# Side-chain replacements in a nanobody against an actinomycete glyoxalase-family protein

The target was a Glyoxalase/Bleomycin resistance/Dioxygenase superfamily protein from Actinomycetes.

Target sequence: MGLYHLAWEVDTLTDLASMREKLIEAGALTGASNHGSTKALYARDPDGIEFEVCWLVPDDRVEEELVPGMPPTRPLDIDGEIERYGPETPSGPRTDPAVWERIFARRS

Starting nanobody sequence: QLQLVESGGGLVQAGGSMRLSCAASGTDDIFMMGWHRQAPGKQRELVAKIFFGSPVYDDSVKGRFTISRDNTKNTVYLQMNSLKVEDTAVYYCAATVLDKTMKSYWGQGTQVTVSS

Predicted starting complex, target first:
């Protein structure tokens, strides 16, 4: 019997890049994938539990990821995504303001 | 500098309920919080962990235990229902700090004793 998946959505691609660097330094990063509408990092915590950190392409740009013939999962190039979408573009879609309040309230 | 203070342990009859609390204090960003337990003669085992809003549970406690987090107080709770004698253990609060080491911090533990 197993554990359920842990996931966290960061605010911006800059946040995703910062998280990637922290996870590498900690030796925790296990993978990184471009799923088109989702840009994801995979990592393992000190207890060996896998978790995901992601950024979602905003609804008004998600069709740009629907390229005929493009593999559904590709290597993640965060610098390239930053050039394409912008470093401070909020992860979308943004239909629930309470999600953002929970994200920002986690600071000390 | 992160400090964890558990509370809420004690003696309870089988079938009863108990709520554990763990307050975190310090200046570090807390990435994950959770509970582990260690029964006499056994290794410490994960009970439950919460990553922002996503909880995970050991199979032995699913449906009986609920982990929750009050982000405004940096406090994590473990509601333990339908307690069994085999739940008897020292329960430890754990927190993982979001930094380059992903270091885990531990409380000193609180005893939970379930009597038949």
């Amino acid at each position: 019997m197993g554990l359920y998946h842990l996931a966290w959505e960061v605010d911006t691609l800059t946040d995703l890049a910062s998280m990637r660097e922290k996870l590498i330094e900690a030796g925790a990063l296990t993978g990184a994938s471009n799923h088109g509408s989702t840009k994801a990092l995979y990592a393992r915590d000190p207890d060996g539990i896998e978790f995901e950190v992601c950024w979602l392409v905003p609804d008004d740009r998600v069709e740009e990821e629907l390229v005929p013939g493009m593999p559904p999962t590709r290597p993640l190039d965060i610098d390239g995504e930053i050039e394409r979408y912008g470093p401070e573009t909020p992860s979308g879609p943004r239909t629930d303001p309470a999600v953002w309040e929970r994200i920002f309230a986690r600071r000390s | 500098q992160l400090q964890l203070v558990e509370s809420g342990g004690g003696l309870v009859q089988a079938g009863g309920s108990m709520r554990l609390s763990c307050a975190a204090s310090g200046t570090d960003d807390i990435f994950m919080m959770g509970w582990h337990r260690q029964a006499p003669g056994k290794q410490r085992e994960l009970v439950a962990k919460i990553f922002f809003g996503s909880p995970v549970y050991d199979d032995s406690v699913k449906g009986r235990f609920t982990i929750s987090r009050d982000n405004t107080k940096n406090t994590v709770y473990l509601q333990m229902n339908s307690l069994k004698v085999e739940d008897t253990a020292v329960y430890y609060c754990a927190a993982t700090v979001l930094d380059k080491t992903m270091k885990s911090y531990w409380g000193q533990g609180t005893q939970v004793t379930v009597s038949s």

All structures and binding effects described here were predicted computationally, and none was measured.

## M102Q

M102Q, in the nanobody's CDR3 (numbering is sequential along each chain), was predicted to be deleterious. Met102 had rested against target Ala26, Ala28, Asp45 and Phe51, whereas the mutant could not be placed reliably on the target. A polar amide probably suited this largely nonpolar patch less well than methionine did. The starting design remained the parent, the best design so far.

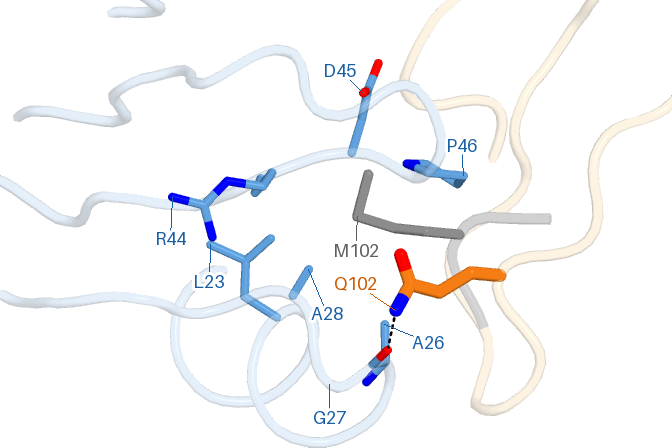
M102Q near target Ala26, Ala28 and Asp45, with the old side chain in gray, the new one in orange and target residues in blue. Here and below, any dashes link polar atoms that lie close in one sampled model; some don't hold up in repeat predictions, and the text doesn't count them.

## K49M

The CDR2 replacement K49M was predicted to be deleterious. Lys49 had formed salt bridges with target Asp45 and Asp47. Methionine has a similar reach but no charge to offer these carboxylates, which may explain why no dependable binding mode emerged. The parent kept its lysine.

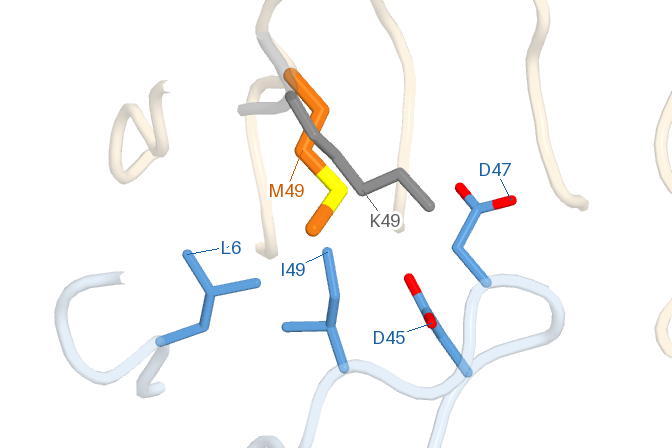
K49M, overlaid on the parent's pose, with target Leu6, Asp45, Asp47 and Ile49.

## T96M

A deleterious effect was predicted for T96M in CDR3, and the mutant was set aside. The short, branched threonine had lain against target Pro46. The longer methionine may have been hard to accommodate there, but the modelled complex was too uncertain to show this.

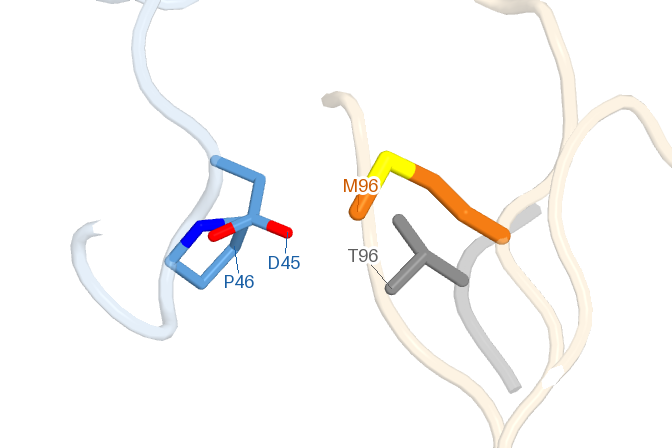
T96M beside target Asp45 and Pro46.

## Y57P and S104D

Together, Y57P in CDR2 and S104D in CDR3 were predicted to be deleterious. Tyr57 had made no consistent target contact, and Ser104 had only grazed target Pro46; the mutant gave no trustworthy complex. Proline could have distorted the nanobody backbone, or aspartate could have repelled target Asp47, but their effects were not separated. Neither was kept.

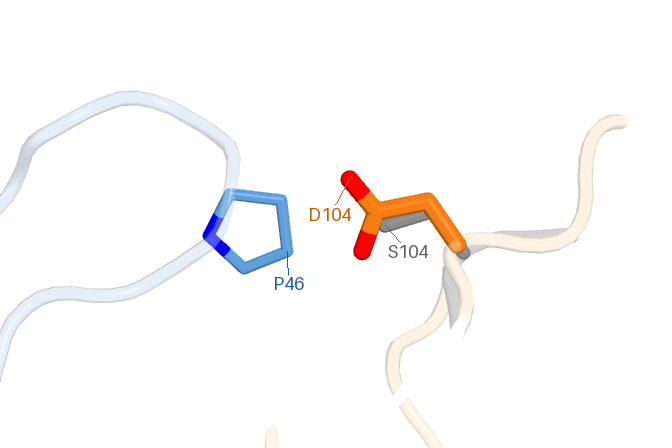
S104D, overlaid on the parent's pose, beside target Pro46.

## F51M

F51M in CDR2 was predicted to be neutral. Like the phenylalanine before it, methionine lay against target strand residues Leu6, Ala7, Trp8 and Phe51. Elsewhere, nanobody Met32 gained contact with target Leu6, while nanobody Phe31 lost target Met19. A flexible hydrophobic chain could apparently stand in for the ring in this background, but the parent was retained.

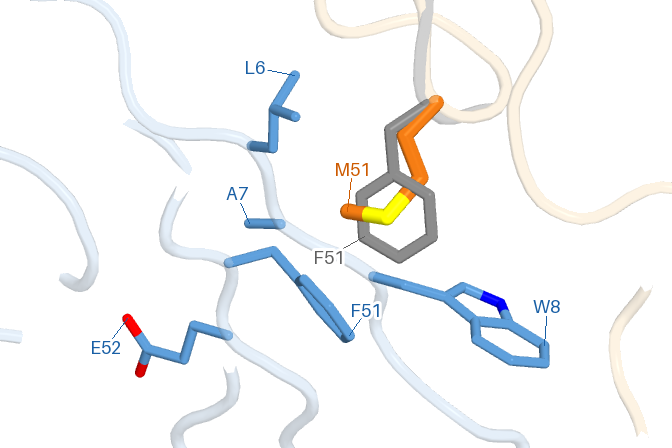
Nanobody F51M among target Leu6, Ala7, Trp8 and Phe51.

## S104M

The prediction for S104M was neutral. Methionine settled against target Pro46, which serine had scarcely reached. This added nonpolar contact seemed to contribute little, and the replacement was not carried forward.

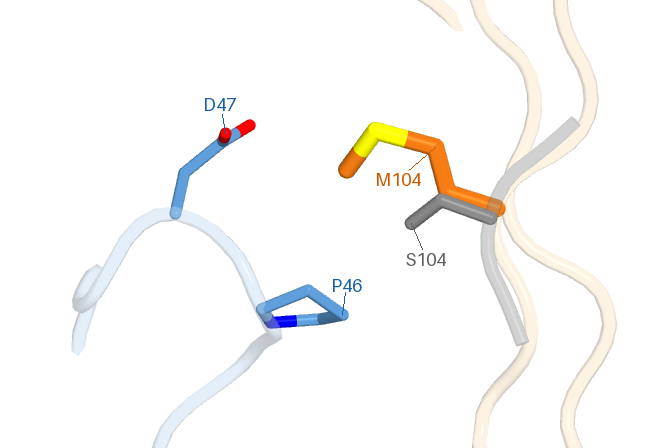
S104M next to target Pro46 and Asp47.

## F52H

F52H in CDR2 was predicted to be strongly beneficial. Both rings contacted target Trp8, but new contacts appeared elsewhere: nanobody Met32 and Lys49 reached target Leu6, and nanobody Phe51 reached target Val53. The smaller, more polar imidazole may have preserved the aromatic pairing while letting its neighbours sit closer to the target's strands. This mutant became the parent.

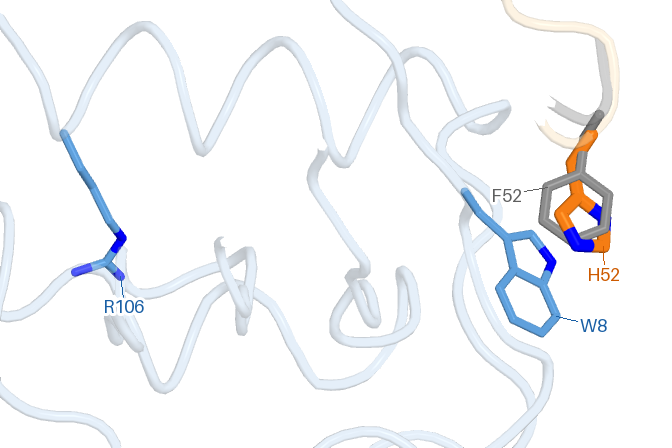
F52H with target Trp8 and Arg106.

## S104W

Against the new parent, S104W was predicted to be strongly deleterious. Where serine had only brushed target Pro46, tryptophan lay against Pro46 and Asp47 and hydrogen-bonded to the latter. However, nanobody framework residue His36 lost its own hydrogen bond to target Asp47, and nanobody Leu98 and Met102 lost target Leu23 and Phe51, respectively. The bulky indole apparently gained its contacts at the expense of more useful ones, and it was discarded.

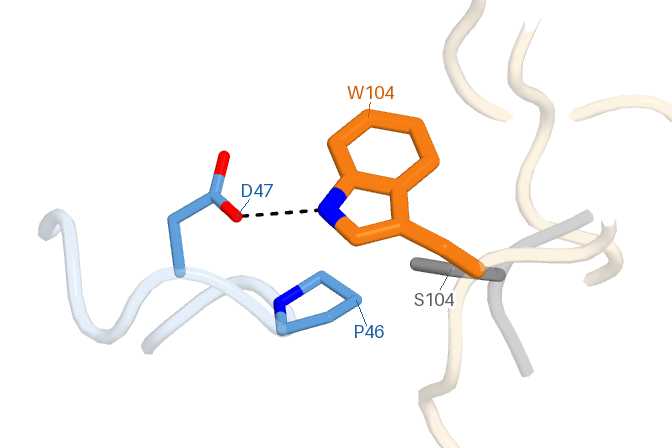
S104W beside target Pro46 and Asp47.

## L98Y

A strongly deleterious effect was predicted for L98Y in CDR3. Leucine had spanned target helix residues Met19, Lys22 and Leu23, whereas tyrosine retained only Met19. The long, flat ring probably followed this helical surface less well than a compact aliphatic chain. Leu98 stayed in the parent.

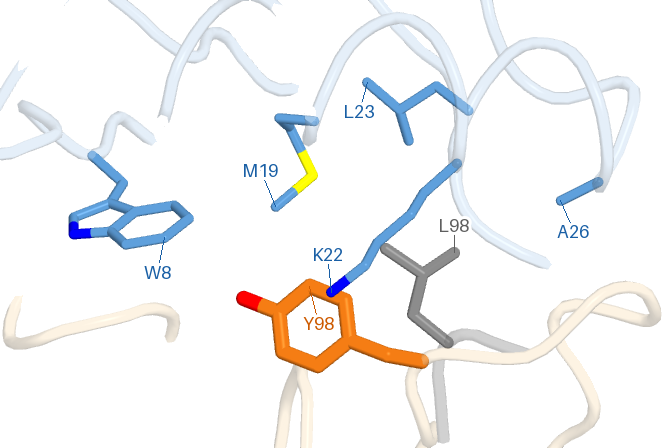
L98Y near target Met19, Lys22 and Leu23.

## S54M

S54M in CDR2 was predicted to be strongly deleterious and was not retained. In the parent, Ser54 hydrogen-bonded to the backbone of target Ala7. Methionine exchanged that bond for packing against target Leu6 and Ala7. Nanobody Phe31 also lost target Met19, and nanobody Met32 and Lys49 lost target Leu6, suggesting that the longer chain disturbed the surrounding fit as well.

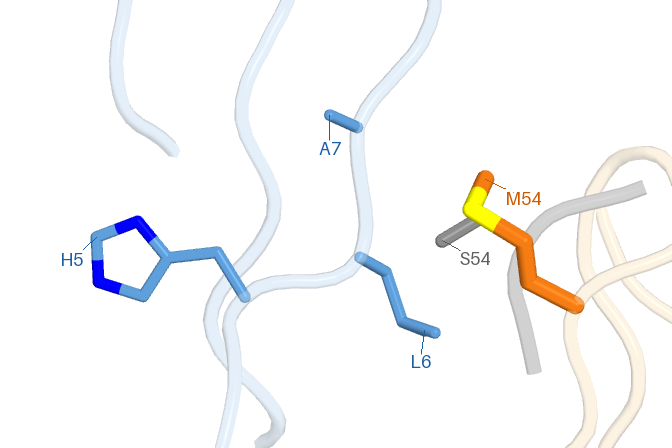
S54M alongside target His5, Leu6 and Ala7.

## K100G

The CDR3 replacement K100G was predicted to be beneficial. Lysine had leaned on target Glu25, while glycine made only glancing contact with Glu25 and Ala26. Nanobody Ser54 and Lys62 gained packing against target Ala7 and Tyr4, respectively, and nanobody Leu98 lost target Leu23. These shifts did not clearly explain the gain, although glycine may have eased the loop's conformation. K100G joined F52H in the parent.

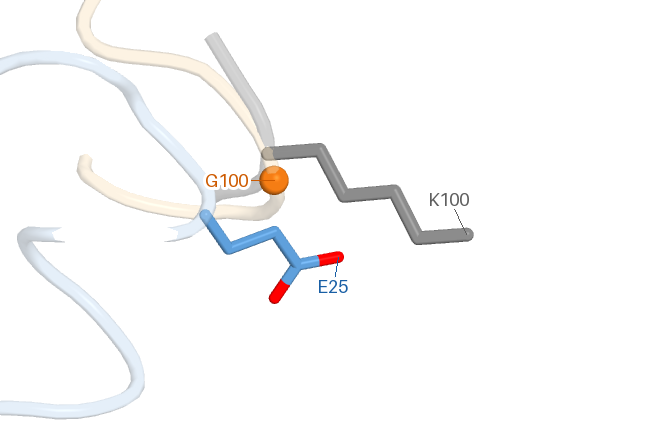
K100G beside target Glu25.

## F51M and S104Q

Combining F51M with S104Q was predicted to be deleterious. Nanobody Met51 kept most of the phenylalanine's partners but lost target Val53. Gln104 pressed more closely than serine on target Pro46 and hydrogen-bonded to Asp47, while nanobody Phe31 gained target Trp8. F51M alone had been neutral, but in a parent lacking the Val53 contact, so the cost could not be assigned to glutamine alone. The parent was unchanged.

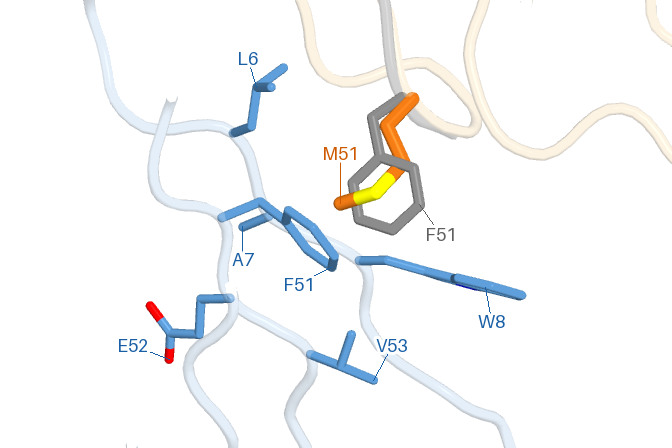
Nanobody F51M with target Leu6, Ala7, Trp8, Phe51 and Val53.

## Y57M and S104Y

The mutant carrying Y57M and S104Y was predicted to be strongly deleterious. In this parent, Tyr57 made a backbone hydrogen bond to target Tyr4; Met57 had no lasting contact. Tyr104 went beyond serine's light touch, contacting target Pro46 and Asp47 and hydrogen-bonding to the latter. Nanobody Leu98 gained target Met19, but nanobody Met32 and Lys49 lost target Leu6, and framework Leu46 lost target Ile49. The resemblance to S104W suggested a penalty for a large ring, although Y57M may have contributed. Both were dropped.

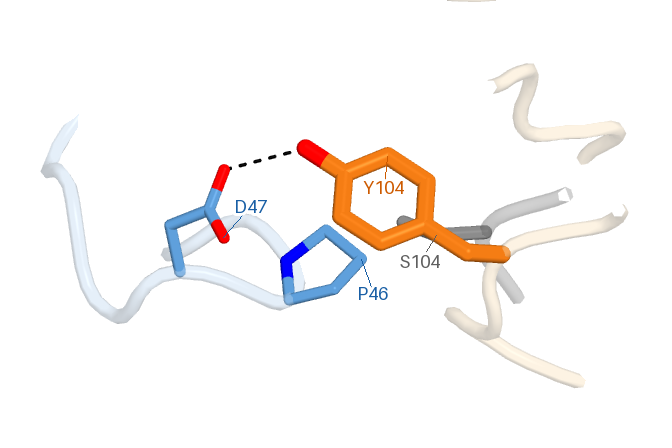
S104Y next to target Pro46 and Asp47.

## P55A and V56I

The adjacent CDR2 replacements P55A and V56I were predicted to be beneficial, and both entered the parent. Alanine, like proline, only skimmed target Leu6. Isoleucine kept valine's contacts with target His5 and Leu6 but not Tyr4. Nanobody Lys62 also lost target Tyr4, and Ser54 stopped packing against target Ala7 while keeping its hydrogen bond. The contacts did not explain the improvement, and neither replacement was tested alone.

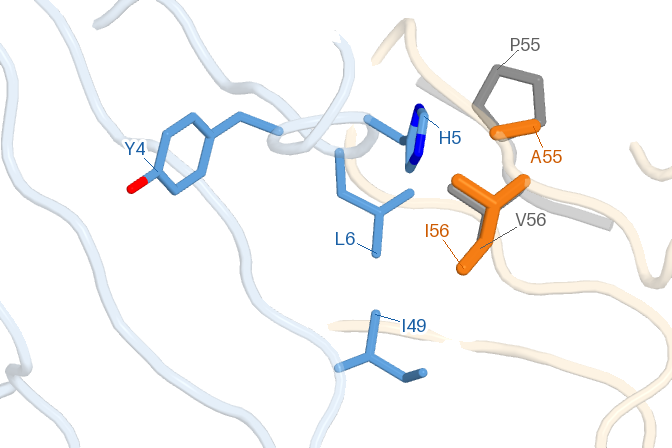
P55A and V56I near target Tyr4, His5, Leu6 and Ile49.

## S54F and T96I

A deleterious outcome was predicted for S54F with T96I. Phe54 lay against target Leu6 and Ala7 but lacked serine's hydrogen bond to the Ala7 backbone. Ile96 kept threonine's contact with target Pro46 and added Asp45. Either the missing bond or a nonpolar group beside that carboxylate could have been responsible. The pair was not adopted.

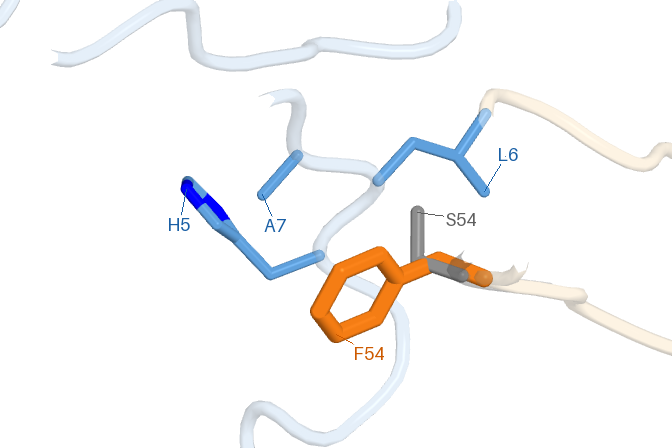
S54F alongside target His5, Leu6 and Ala7.

## F31L and S54G

F31L in CDR1, combined with S54G, was predicted to be deleterious. Phe31 had bridged target Met19 and Phe51, whereas the smaller leucine reached only the latter. Gly54 lost the hydrogen bond to target Ala7 and most of the contact with Leu6. Either loss could have mattered, and the parent was kept.

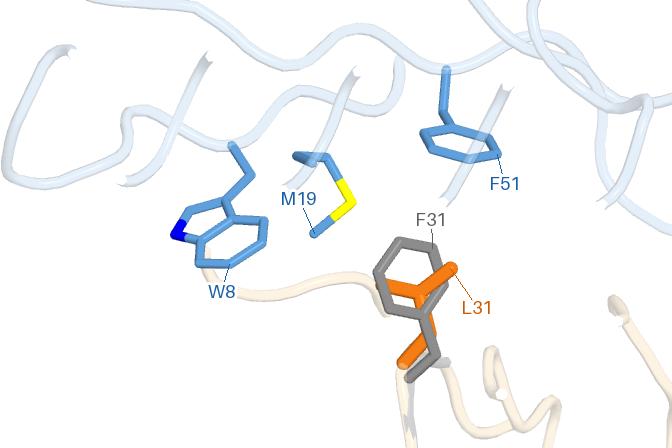
F31L among target Trp8, Met19 and Phe51.

## S54G

On its own, S54G was predicted to be deleterious and was not kept. Glycine made only faint contact with target Leu6 and Ala7, giving up serine's packing and hydrogen bond. Because both removing and enlarging this side chain were unfavorable, the hydroxyl's bond to the target backbone was the likeliest common factor.

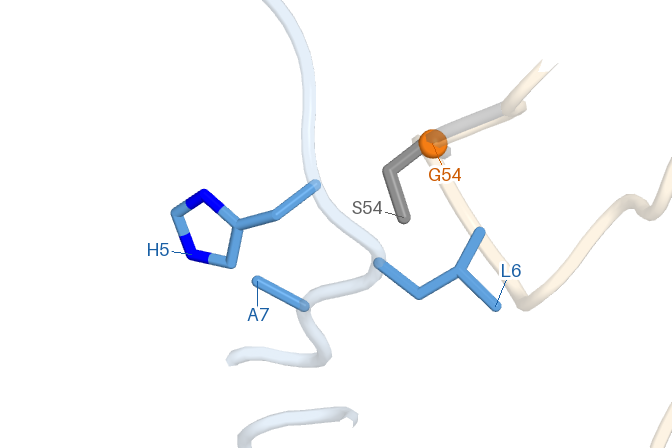
S54G near target His5, Leu6 and Ala7.

## F51R

F51R was predicted to be strongly deleterious and was rejected. Of the phenylalanine's target partners, Leu6, Ala7, Trp8 and Phe51, arginine retained only Trp8, which nanobody Phe31 now also touched. Given the earlier tolerance of methionine, this hydrophobic strand surface probably disfavored a charge more than it required a ring.

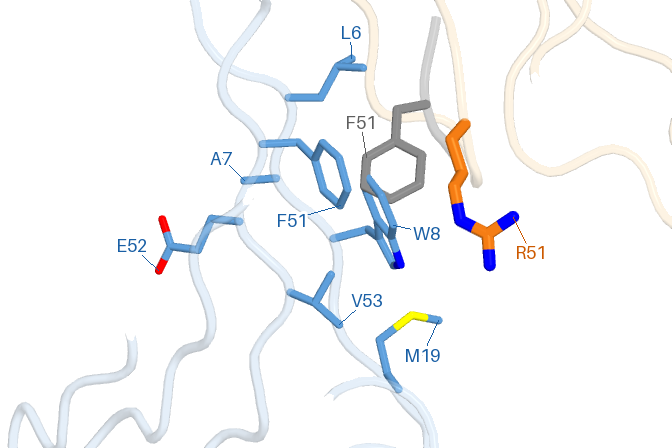
Nanobody F51R among target Leu6, Ala7, Trp8 and Phe51.

## The design with F52H, P55A, V56I and K100G

The best design overall carried F52H, P55A, V56I and K100G. Together they were predicted to be strongly beneficial relative to the start, and the interface was modelled with confidence.

Final nanobody sequence: QLQLVESGGGLVQAGGSMRLSCAASGTDDIFMMGWHRQAPGKQRELVAKIFHGSAIYDDSVKGRFTISRDNTKNTVYLQMNSLKVEDTAVYYCAATVLDGTMKSYWGQGTQVTVSS

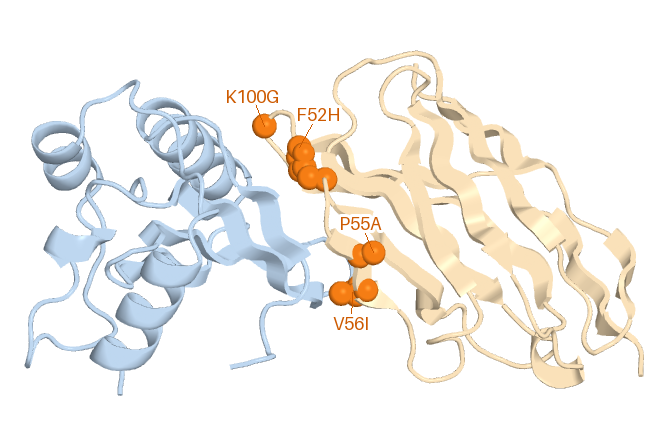
The whole final complex, with the target in pale blue, the nanobody in pale orange and side chains that differ from the start as orange spheres.

The predictions favored a hydrophobic centre on the nanobody. Its Phe51 covered target Leu6, Ala7 and Trp8 and joined nanobody Phe31, Met32 and Met102 around the target's own Phe51. Specific polar groups flanked this centre: a positive charge at position 49 for target Asp45 and Asp47, histidine at 36 for target Asp47, and a small hydroxyl at 54 for the target Ala7 backbone. Histidine was preferred to phenylalanine at 52, facing target Trp8, and glycine to lysine at 100. Ala55 and Ile56 were favored as a pair, and the compact Thr96 suited target Pro46.

The predictions disfavored a polar amide at nanobody position 102, arginine at 51, loss of the charge at 49 and loss of the hydroxyl at 54. They also argued against tyrosine at 98, although Leu98 was not among the steady contacts of the final complex, and against large rings at 104. No mutant altered at 104 improved on its parent, even when it added a hydrogen bond, so the models favored preserving the central fit over adding contacts at that edge.